Client: My target is a bacterial transcriptional accessory protein: MAFPLDPRDKIETFEFDPRVKTPEDLVTGMELPGIVTNITNFGAFVDIGVHQDGLVHISQLAYRFVKDPNEVVKLHQHVRVKVLEVDRRRHRISLTMKF

My starting design is an antibody Fv: VH: QVQLQQSGGGLVQPGGSMKIFCAASGFDIYLEYEDWVRQSPEKGLEWVAEITVGYVHSETYYAESVKGRFTITRDDSKSRMSLQMNSLRAEDTGIYYCSGTNLYNSYWGQGTTVTVSS VL: DIQLTQTPLSLPVSLGDQASISCRSSQSLEDSNGTNLLHWYLQKPGQSPKLLIYKASNRASGVPDRFSGSGSGTDFTLKISSVEAEDLGVYFCSQDLDLKTFGGGTKLEIK

Backbone model:
Amino acid sequence: MAFPLDPRDKIETFEFDPRVKTPEDLVTGMELPGIVTNITNFGAFVDIGVHQDGLVHISQLAYRFVKDPNEVVKLHQHVRVKVLEVDRRRHRISLTMKF
Amino acid sequence: QVQLQQSGGGLVQPGGSMKIFCAASGFDIYLEYEDWVRQSPEKGLEWVAEITVGYVHSETYYAESVKGRFTITRDDSKSRMSLQMNSLRAEDTGIYYCSGTNLYNSYWGQGTTVTVSS
Amino acid sequence: DIQLTQTPLSLPVSLGDQASISCRSSQSLEDSNGTNLLHWYLQKPGQSPKLLIYKASNRASGVPDRFSGSGSGTDFTLKISSVEAEDLGVYFCSQDLDLKTFGGGTKLEIK
């Protein structure tokens, strides 16, 4: 039989930043919460709530050399990212975790 | 880093067709888009076409001077971009460079000559 | 199409001189983020172009600090504080705000 949670315990939830809803709302330097949606050998894709994932390139994951992105992030992890660049013509959002 | 190796090219008659290639190799290849840029004495550097390296979808863009005649494609499994050139004209003569770009770097192939002449 | 006009077409220099190359655009190159999408390339004889400066003022990896870019909107400048022999060649500006176009080039050569 599982014990119920104490109702006084804090439950941490994830919420996207309400300032942004589409890529057009993004500006360079914004700090945003996000969720890791995919990990590749060249970086991690992050959902920031604008209906288009951004990429944290492997060089932007940490201030140290990172050989494998799985050393720093994992799928579905809640992260904070900063917007480096939005290329609307090419549908690219570049993000960093180095801040 | 990334190295771009080009192949194809040569002499072709006006109205003919040709396909040229650009293969990316190297450590941890990451490109956001690739371009063809041609160079001639008369026009200098002239952008020809671009293909995005999509993880969601790929898009293609063409200079007005080649639209409808040239087709850019990419085989992601081989990291190889191609340019199919149809209905070639004398003004298409030049050195064709491929270029691959990410946020931090721009890489260029060695160039291949396409000559359109009778 | 966005047109880029470079001046001068040829720039004769002595080694050690300062050099300044201008690129003027037919319309603003500032994107919605306030970023100027103007880039500079050097093509040495017999070689393909190589990136020197991106987004008006950022040096590409490995580019010496004697190269600097400045400007915004429609007027951009590339400066070389002390020309070395390895700097000789043709300099091109390029924009990629709306498709992509190149300037006509500036040949940096010895007097």

How does it sit?

Consultant: Every structure and outcome here is a computed prediction, untested by experiment. Binder residues carry HC or LC, for heavy or light chain, and unlabelled residues are the target's. Numbering runs sequentially along each chain.

Much of the interface gathers around the target's basic stretch from R89 to R92. HC E50 forms salt bridges with R89 and R90, while LC D96 pairs with R90 and HC Y33 and HC T52 lie against it. Elsewhere, HC Y30 rests on F42, L55 and H57, and LC K55 pairs with E85.

Client: What does the change LC L97->Y do?

Consultant: This CDR-L3 leucine only grazes R89. The candidate ranks about the same as the start. Tyrosine also just grazes R89, so its ring seems to find little to hold.

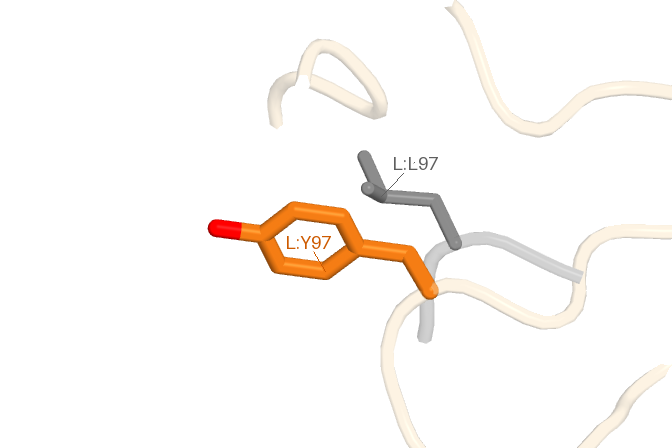
LC L97->Y, with the old side chain gray and the new orange; target residues, blue in close-ups, are too distant to appear. In every panel, a dashed line is a polar contact in that particular model; the discussion ignores those that don't recur across predictions.

Client: And something smaller, LC L97->T?

Consultant: Replacing that same marginal leucine leaves predicted binding unchanged. Threonine hardly reaches R89, and a new salt bridge between LC D96 and R89 brings no evident benefit.

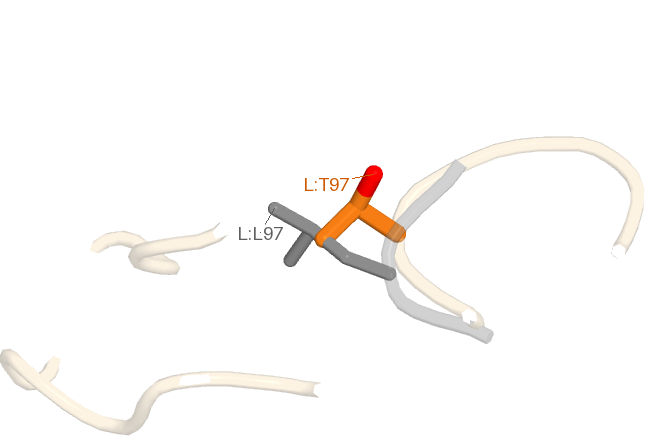
LC L97->T, with no target residue near enough to draw.

Client: What about HC Y33->W?

Consultant: This CDR-H1 tyrosine lies against R90. The change is predicted to be harmless, but is not kept. Tryptophan meets R90 too, suggesting that either ring gives the arginine an adequate surface.

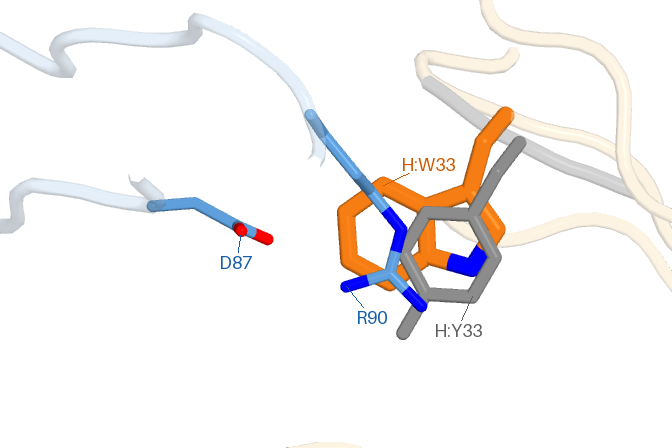
HC Y33->W beside target D87 and R90.

Client: Suppose HC Y33->F comes with HC T52->N?

Consultant: Both original residues lean on R90. The pair ranks level with the start, which stays. Both replacements keep that contact, and asparagine adds a hydrogen bond to the R90 backbone, perhaps only repaying the cost of taking its amide out of water.

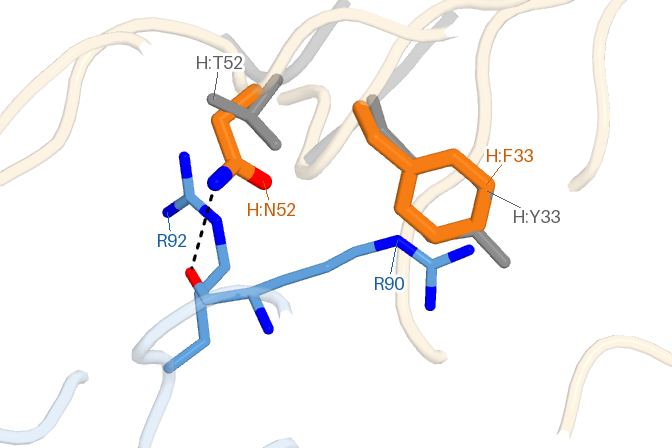
HC T52->N and HC Y33->F with target R90 and R92.

Client: How does HC H57->S fare?

Consultant: This CDR-H2 histidine has no lasting contact with the target. Predicted binding is unchanged. Serine merely brushes R92, so the position looks peripheral.

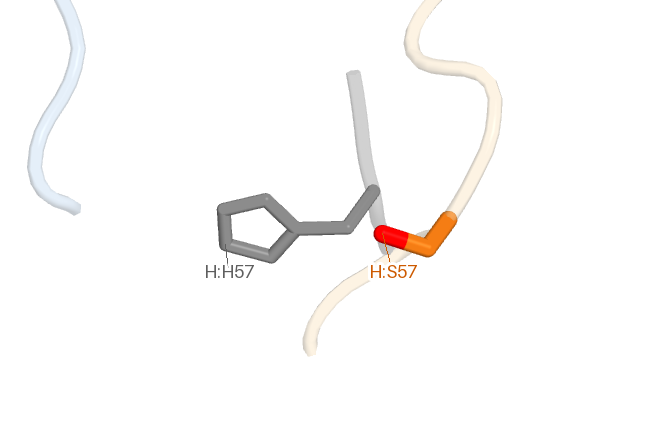
HC H57->S, with the old binder overlaid on the new pose and no target residue in range.

Client: What happens with HC Y30->W?

Consultant: The CDR-H1 tyrosine covers F42, L55 and H57. The candidate ranks no better or worse, leaving the start as the best design so far. Tryptophan covers the same residues, so a larger ring apparently adds little.

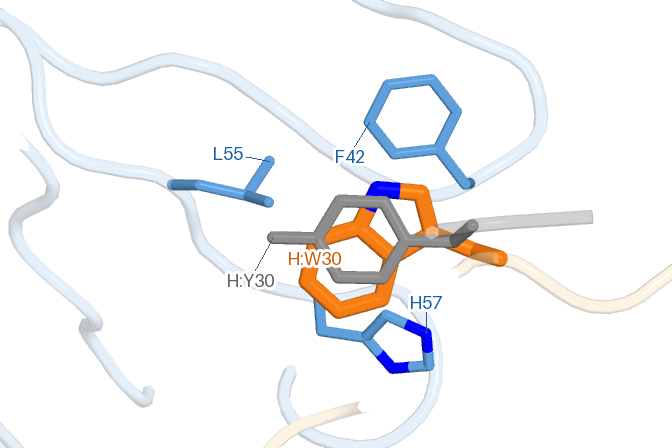
HC Y30->W against target F42, L55 and H57.

Client: And HC Y55->K?

Consultant: This CDR-H2 tyrosine sits against F45 and R92. The candidate ranks better and becomes the best design so far. Lysine lies along N38 and F45, hydrogen-bonds to T37, makes a backbone hydrogen bond with N38 and forms a salt bridge with D53. It probably suits this spot because its hydrocarbon stem can cover the phenylalanine while its charged tip reaches the acid.

The pose also shifts, which may contribute: HC V53 now meets F42, and HC Y30 gains a backbone hydrogen bond with target H57.

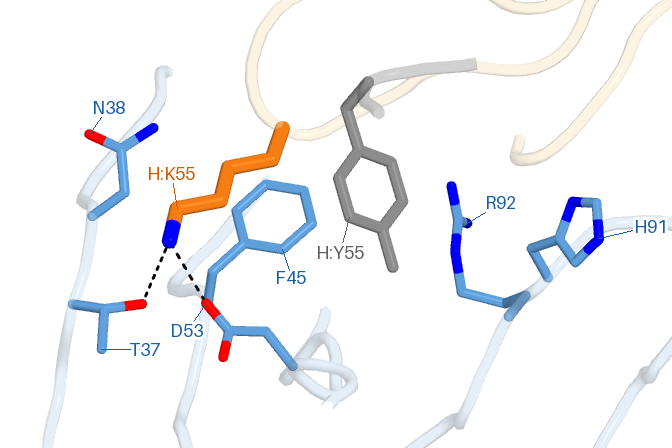
HC Y55->K among target T37, N38, F45, D53, H91 and R92.

Client: What about combining HC E50->D, HC L103->Q, LC D96->Y and LC D98->E?

Consultant: HC E50 pairs with R89 and R90, and HC L103 now touches L84. LC D96 pairs with R90 and has a backbone hydrogen bond with R89, which LC D98 skims. This candidate ranks far worse and is dropped. No reliable pose emerges, so its contacts cannot be read. Shortening one acid and removing another beside the arginines is a plausible cause, but no change is isolated.

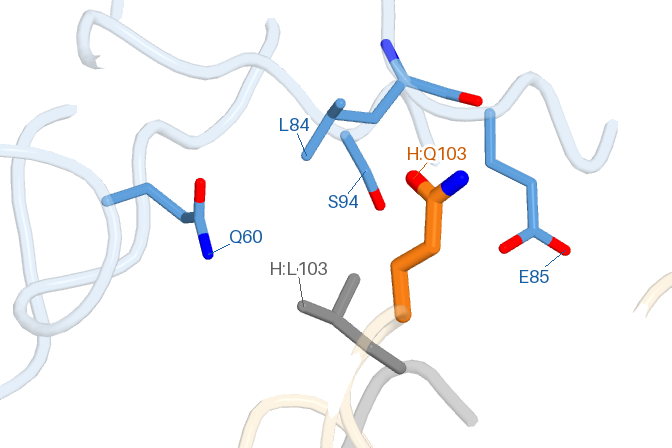
HC L103->Q with target Q60, L84, E85 and S94.

Client: How about HC V53->Y, HC K55->L, HC E59->H and LC S32->G?

Consultant: HC V53 touches F42 and has a backbone hydrogen bond with R92, while HC K55 engages T37, N38, F45 and D53. HC E59 hydrogen-bonds to H91, and LC S32 to R88. Predicted binding is reduced, so the set is discarded.

Tyrosine keeps the R92 bond but loses F42. Leucine still lies on N38 and F45, without lysine's polar bonds, and histidine and glycine scarcely reach H91 and R88. Lost polar contacts may explain the decline, though the blame cannot be divided.

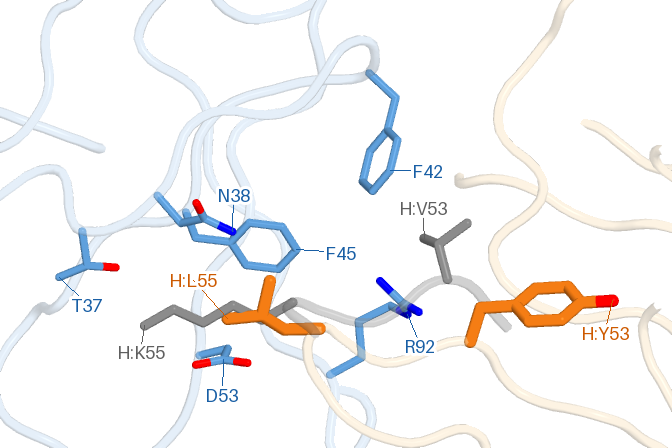
HC K55->L and HC V53->Y among target T37, N38, F42, F45, D53 and R92.

Client: What does LC L97->Y do now that HC K55 is present?

Consultant: The leucine still only brushes R89. Again the change is predicted to be harmless, and it is not adopted. Tyrosine engages no further, and HC Y61 loses its hydrogen bond to the R89 backbone at no apparent cost.

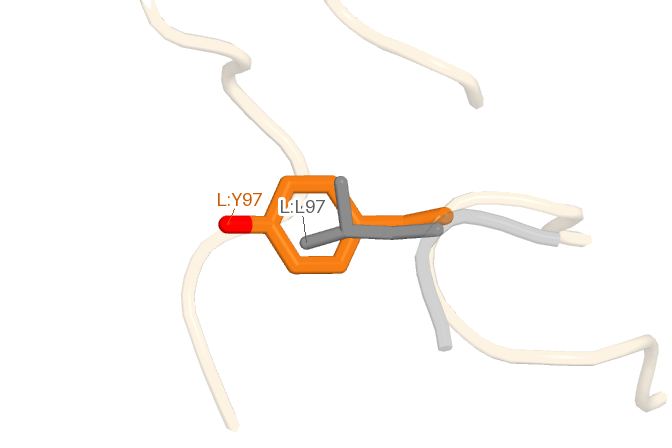
LC L97->Y, with no target residue close enough to show.

Client: And HC N102->V with LC S32->G?

Consultant: The CDR-H3 asparagine rests on target H57, and the CDR-L1 serine hydrogen-bonds to R88. Predicted binding is improved, and both changes carry forward. Valine stays on H57, where a nonpolar side chain may sit more comfortably against the ring. Glycine nearly lets go of R88, but LC N33 picks up a hydrogen bond to it. HC Y61 loses its bond to R89. Neither change can be credited alone.

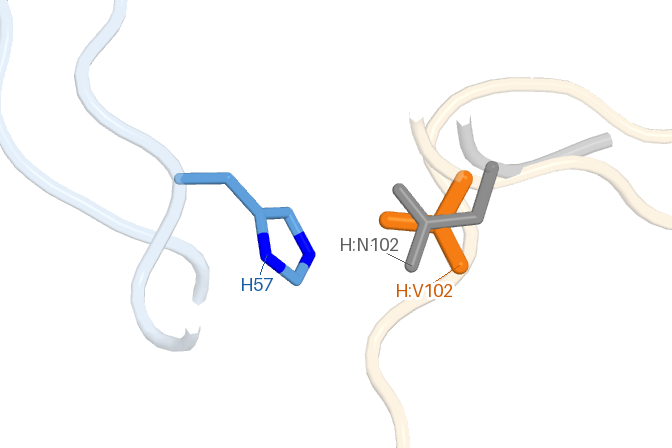
HC N102->V beside target H57.

Client: What about LC L97->V?

Consultant: The leucine remains at the fringe of R89. The ranking holds steady, so leucine stays. Valine is equally marginal, although LC D96 gains a salt bridge with R89. Side-chain size seems to matter little here.

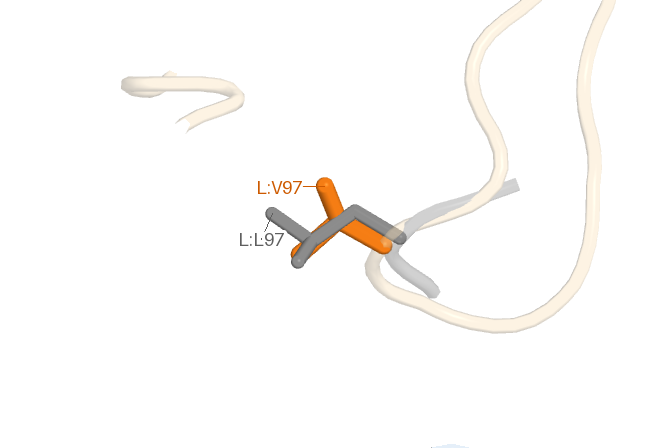
LC L97->V, with no target residue within drawing distance.

Client: How does HC T52->V do?

Consultant: This CDR-H2 threonine lies against R90. The change is predicted to be helpful and joins the best design so far. Valine touches the same arginine, so the contacts do not explain the gain. Exchanging a hydroxyl for a methyl may make the position easier to bury, which would fit polar asparagine bringing no gain in the earlier pair.

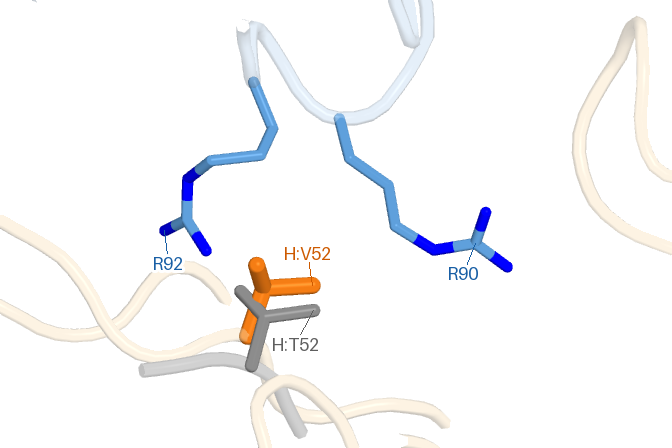
HC T52->V with target R90 and R92.

Client: What comes of LC E30->L, LC N33->H, LC L37->R and LC D98->S?

Consultant: LC E30 and LC L37 have no stable target contact, and LC D98 skims R89. LC N33 touches V86 and hydrogen-bonds to R88 and the backbones of P23 and L26. The candidate ranks better, and all four changes are kept.

Arginine lies against E85 and D87, forms salt bridges with both and hydrogen-bonds to the V86 backbone. Histidine keeps the P23 bond and rests on V86 and R88, while leucine and serine remain peripheral. HC E32 loses a salt bridge with R92, and LC D31 loses contact with R88. Matching the acidic patch with arginine is the likeliest benefit, but that change is not isolated.

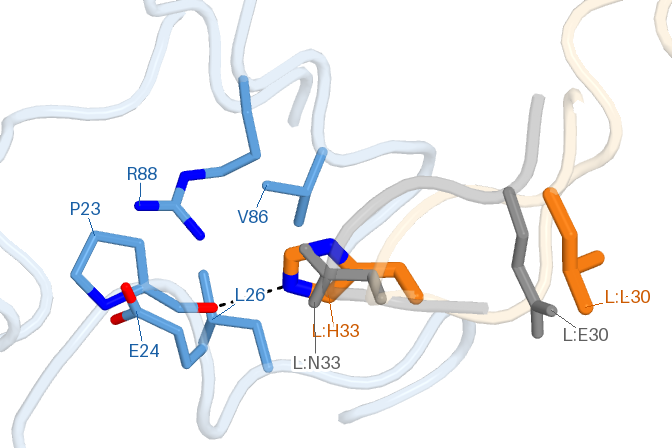
LC N33->H and LC E30->L with target P23, E24, L26, V86 and R88.

Client: And HC L103->V?

Consultant: This CDR-H3 leucine now rests on Q60. The change is predicted to be harmful, so leucine stays. Valine touches both H57 and Q60, and HC E32 regains its salt bridge with R92, so the contacts do not account for the loss. Perhaps the shorter, beta-branched side chain fits the space less well.

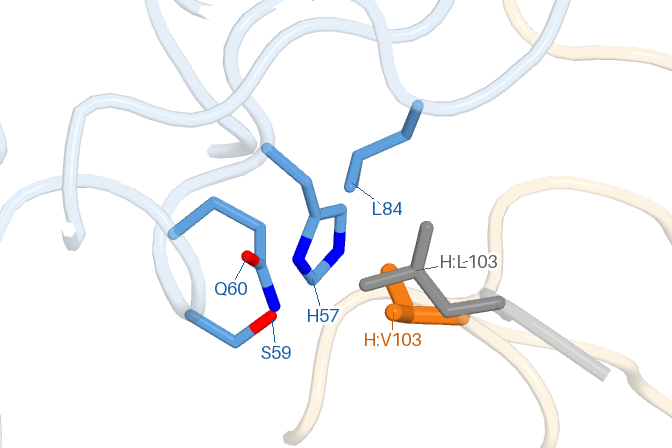
HC L103->V among target H57, S59, Q60 and L84.

Client: What about LC S98->L?

Consultant: The CDR-L3 serine has only a glancing contact with R89. Predicted binding is unchanged, and serine is retained. Leucine is just as loosely engaged, which suggests another tolerant edge position.

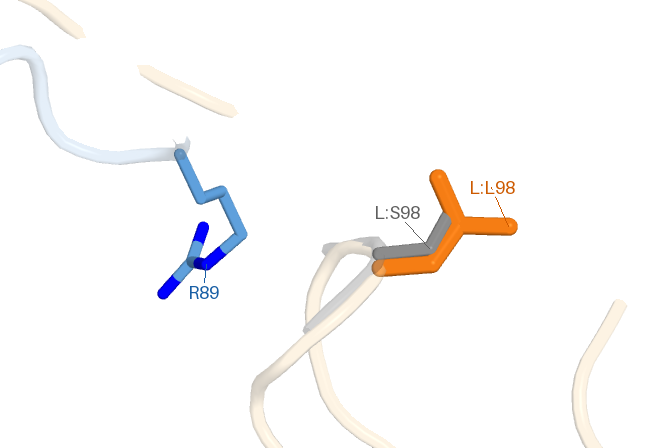
LC S98->L near target R89.

Client: How do HC D28->E, HC Y30->I, HC E32->G and LC L99->K fare together?

Consultant: HC D28 makes no persistent contact. HC Y30 covers N41, F42 and I58 and has a backbone hydrogen bond with H57. HC E32 lies on L55 and H57, and LC L99 has a backbone hydrogen bond with R89. The candidate ranks far worse and is set aside.

The new glutamate and isoleucine have no steady hold on the target, glycine just brushes R92, and lysine just brushes R89. HC Y61 and LC D96 also lose hydrogen bonds with R89. Like charges draw together, with LC R37 near R90 and LC D96 near D87. Stripping the CDR-H1 contacts while adding positive charge near the arginines probably unsettles the interface, though the individual effects are unknown.

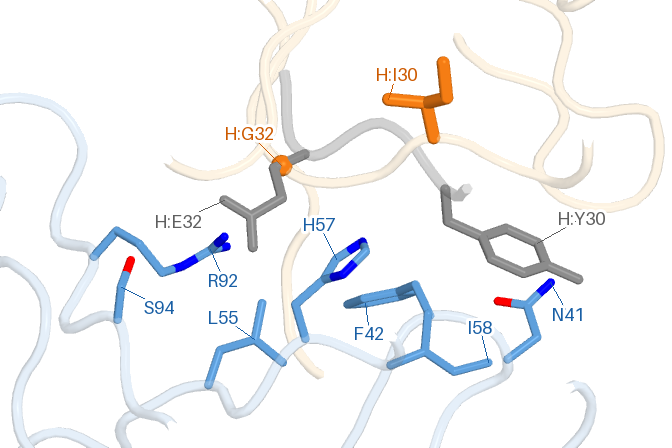
HC Y30->I and HC E32->G with target N41, F42, L55, H57, I58, R92 and S94.

Client: Which design is best overall?

Consultant: The one carrying HC T52->V, HC Y55->K, HC N102->V, LC E30->L, LC S32->G, LC N33->H, LC L37->R and LC D98->S. It ranks far better than the start, and its interface is confidently predicted: VH: QVQLQQSGGGLVQPGGSMKIFCAASGFDIYLEYEDWVRQSPEKGLEWVAEIVVGKVHSETYYAESVKGRFTITRDDSKSRMSLQMNSLRAEDTGIYYCSGTVLYNSYWGQGTTVTVSS VL: DIQLTQTPLSLPVSLGDQASISCRSSQSLLDGHGTNRLHWYLQKPGQSPKLLIYKASNRASGVPDRFSGSGSGTDFTLKISSVEAEDLGVYFCSQDLSLKTFGGGTKLEIK

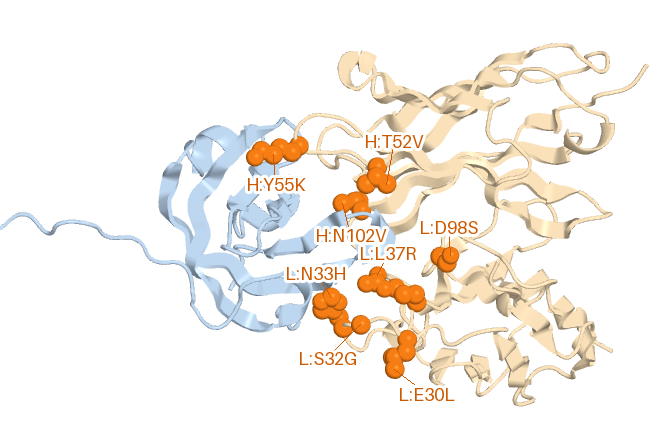
The final complex, with the target pale blue, the binder pale orange and side chains that differ from the start as orange spheres.

Client: So what does this target want from a binder?

Consultant: The predictions favor matching charge patch by patch: acids at HC 50 and LC 96 for the R89 and R90 region, lysine at HC 55 for D53, and basic residues at LC 37 and LC 55 for the patch of E85 and D87. They also favor aromatic rings at HC 30 near F42 and HC 33 against R90, valines at HC 52 and HC 102, and leucine over valine at HC 103. Among the gains, only HC K55 and HC V52 are supported by single changes.

Expect little from varying LC 97, LC 98 or HC 57. The predictions argue against combinations that shorten or remove the acids facing the arginines, strip polar contacts from CDR-H2, or cut back HC Y30 and HC E32.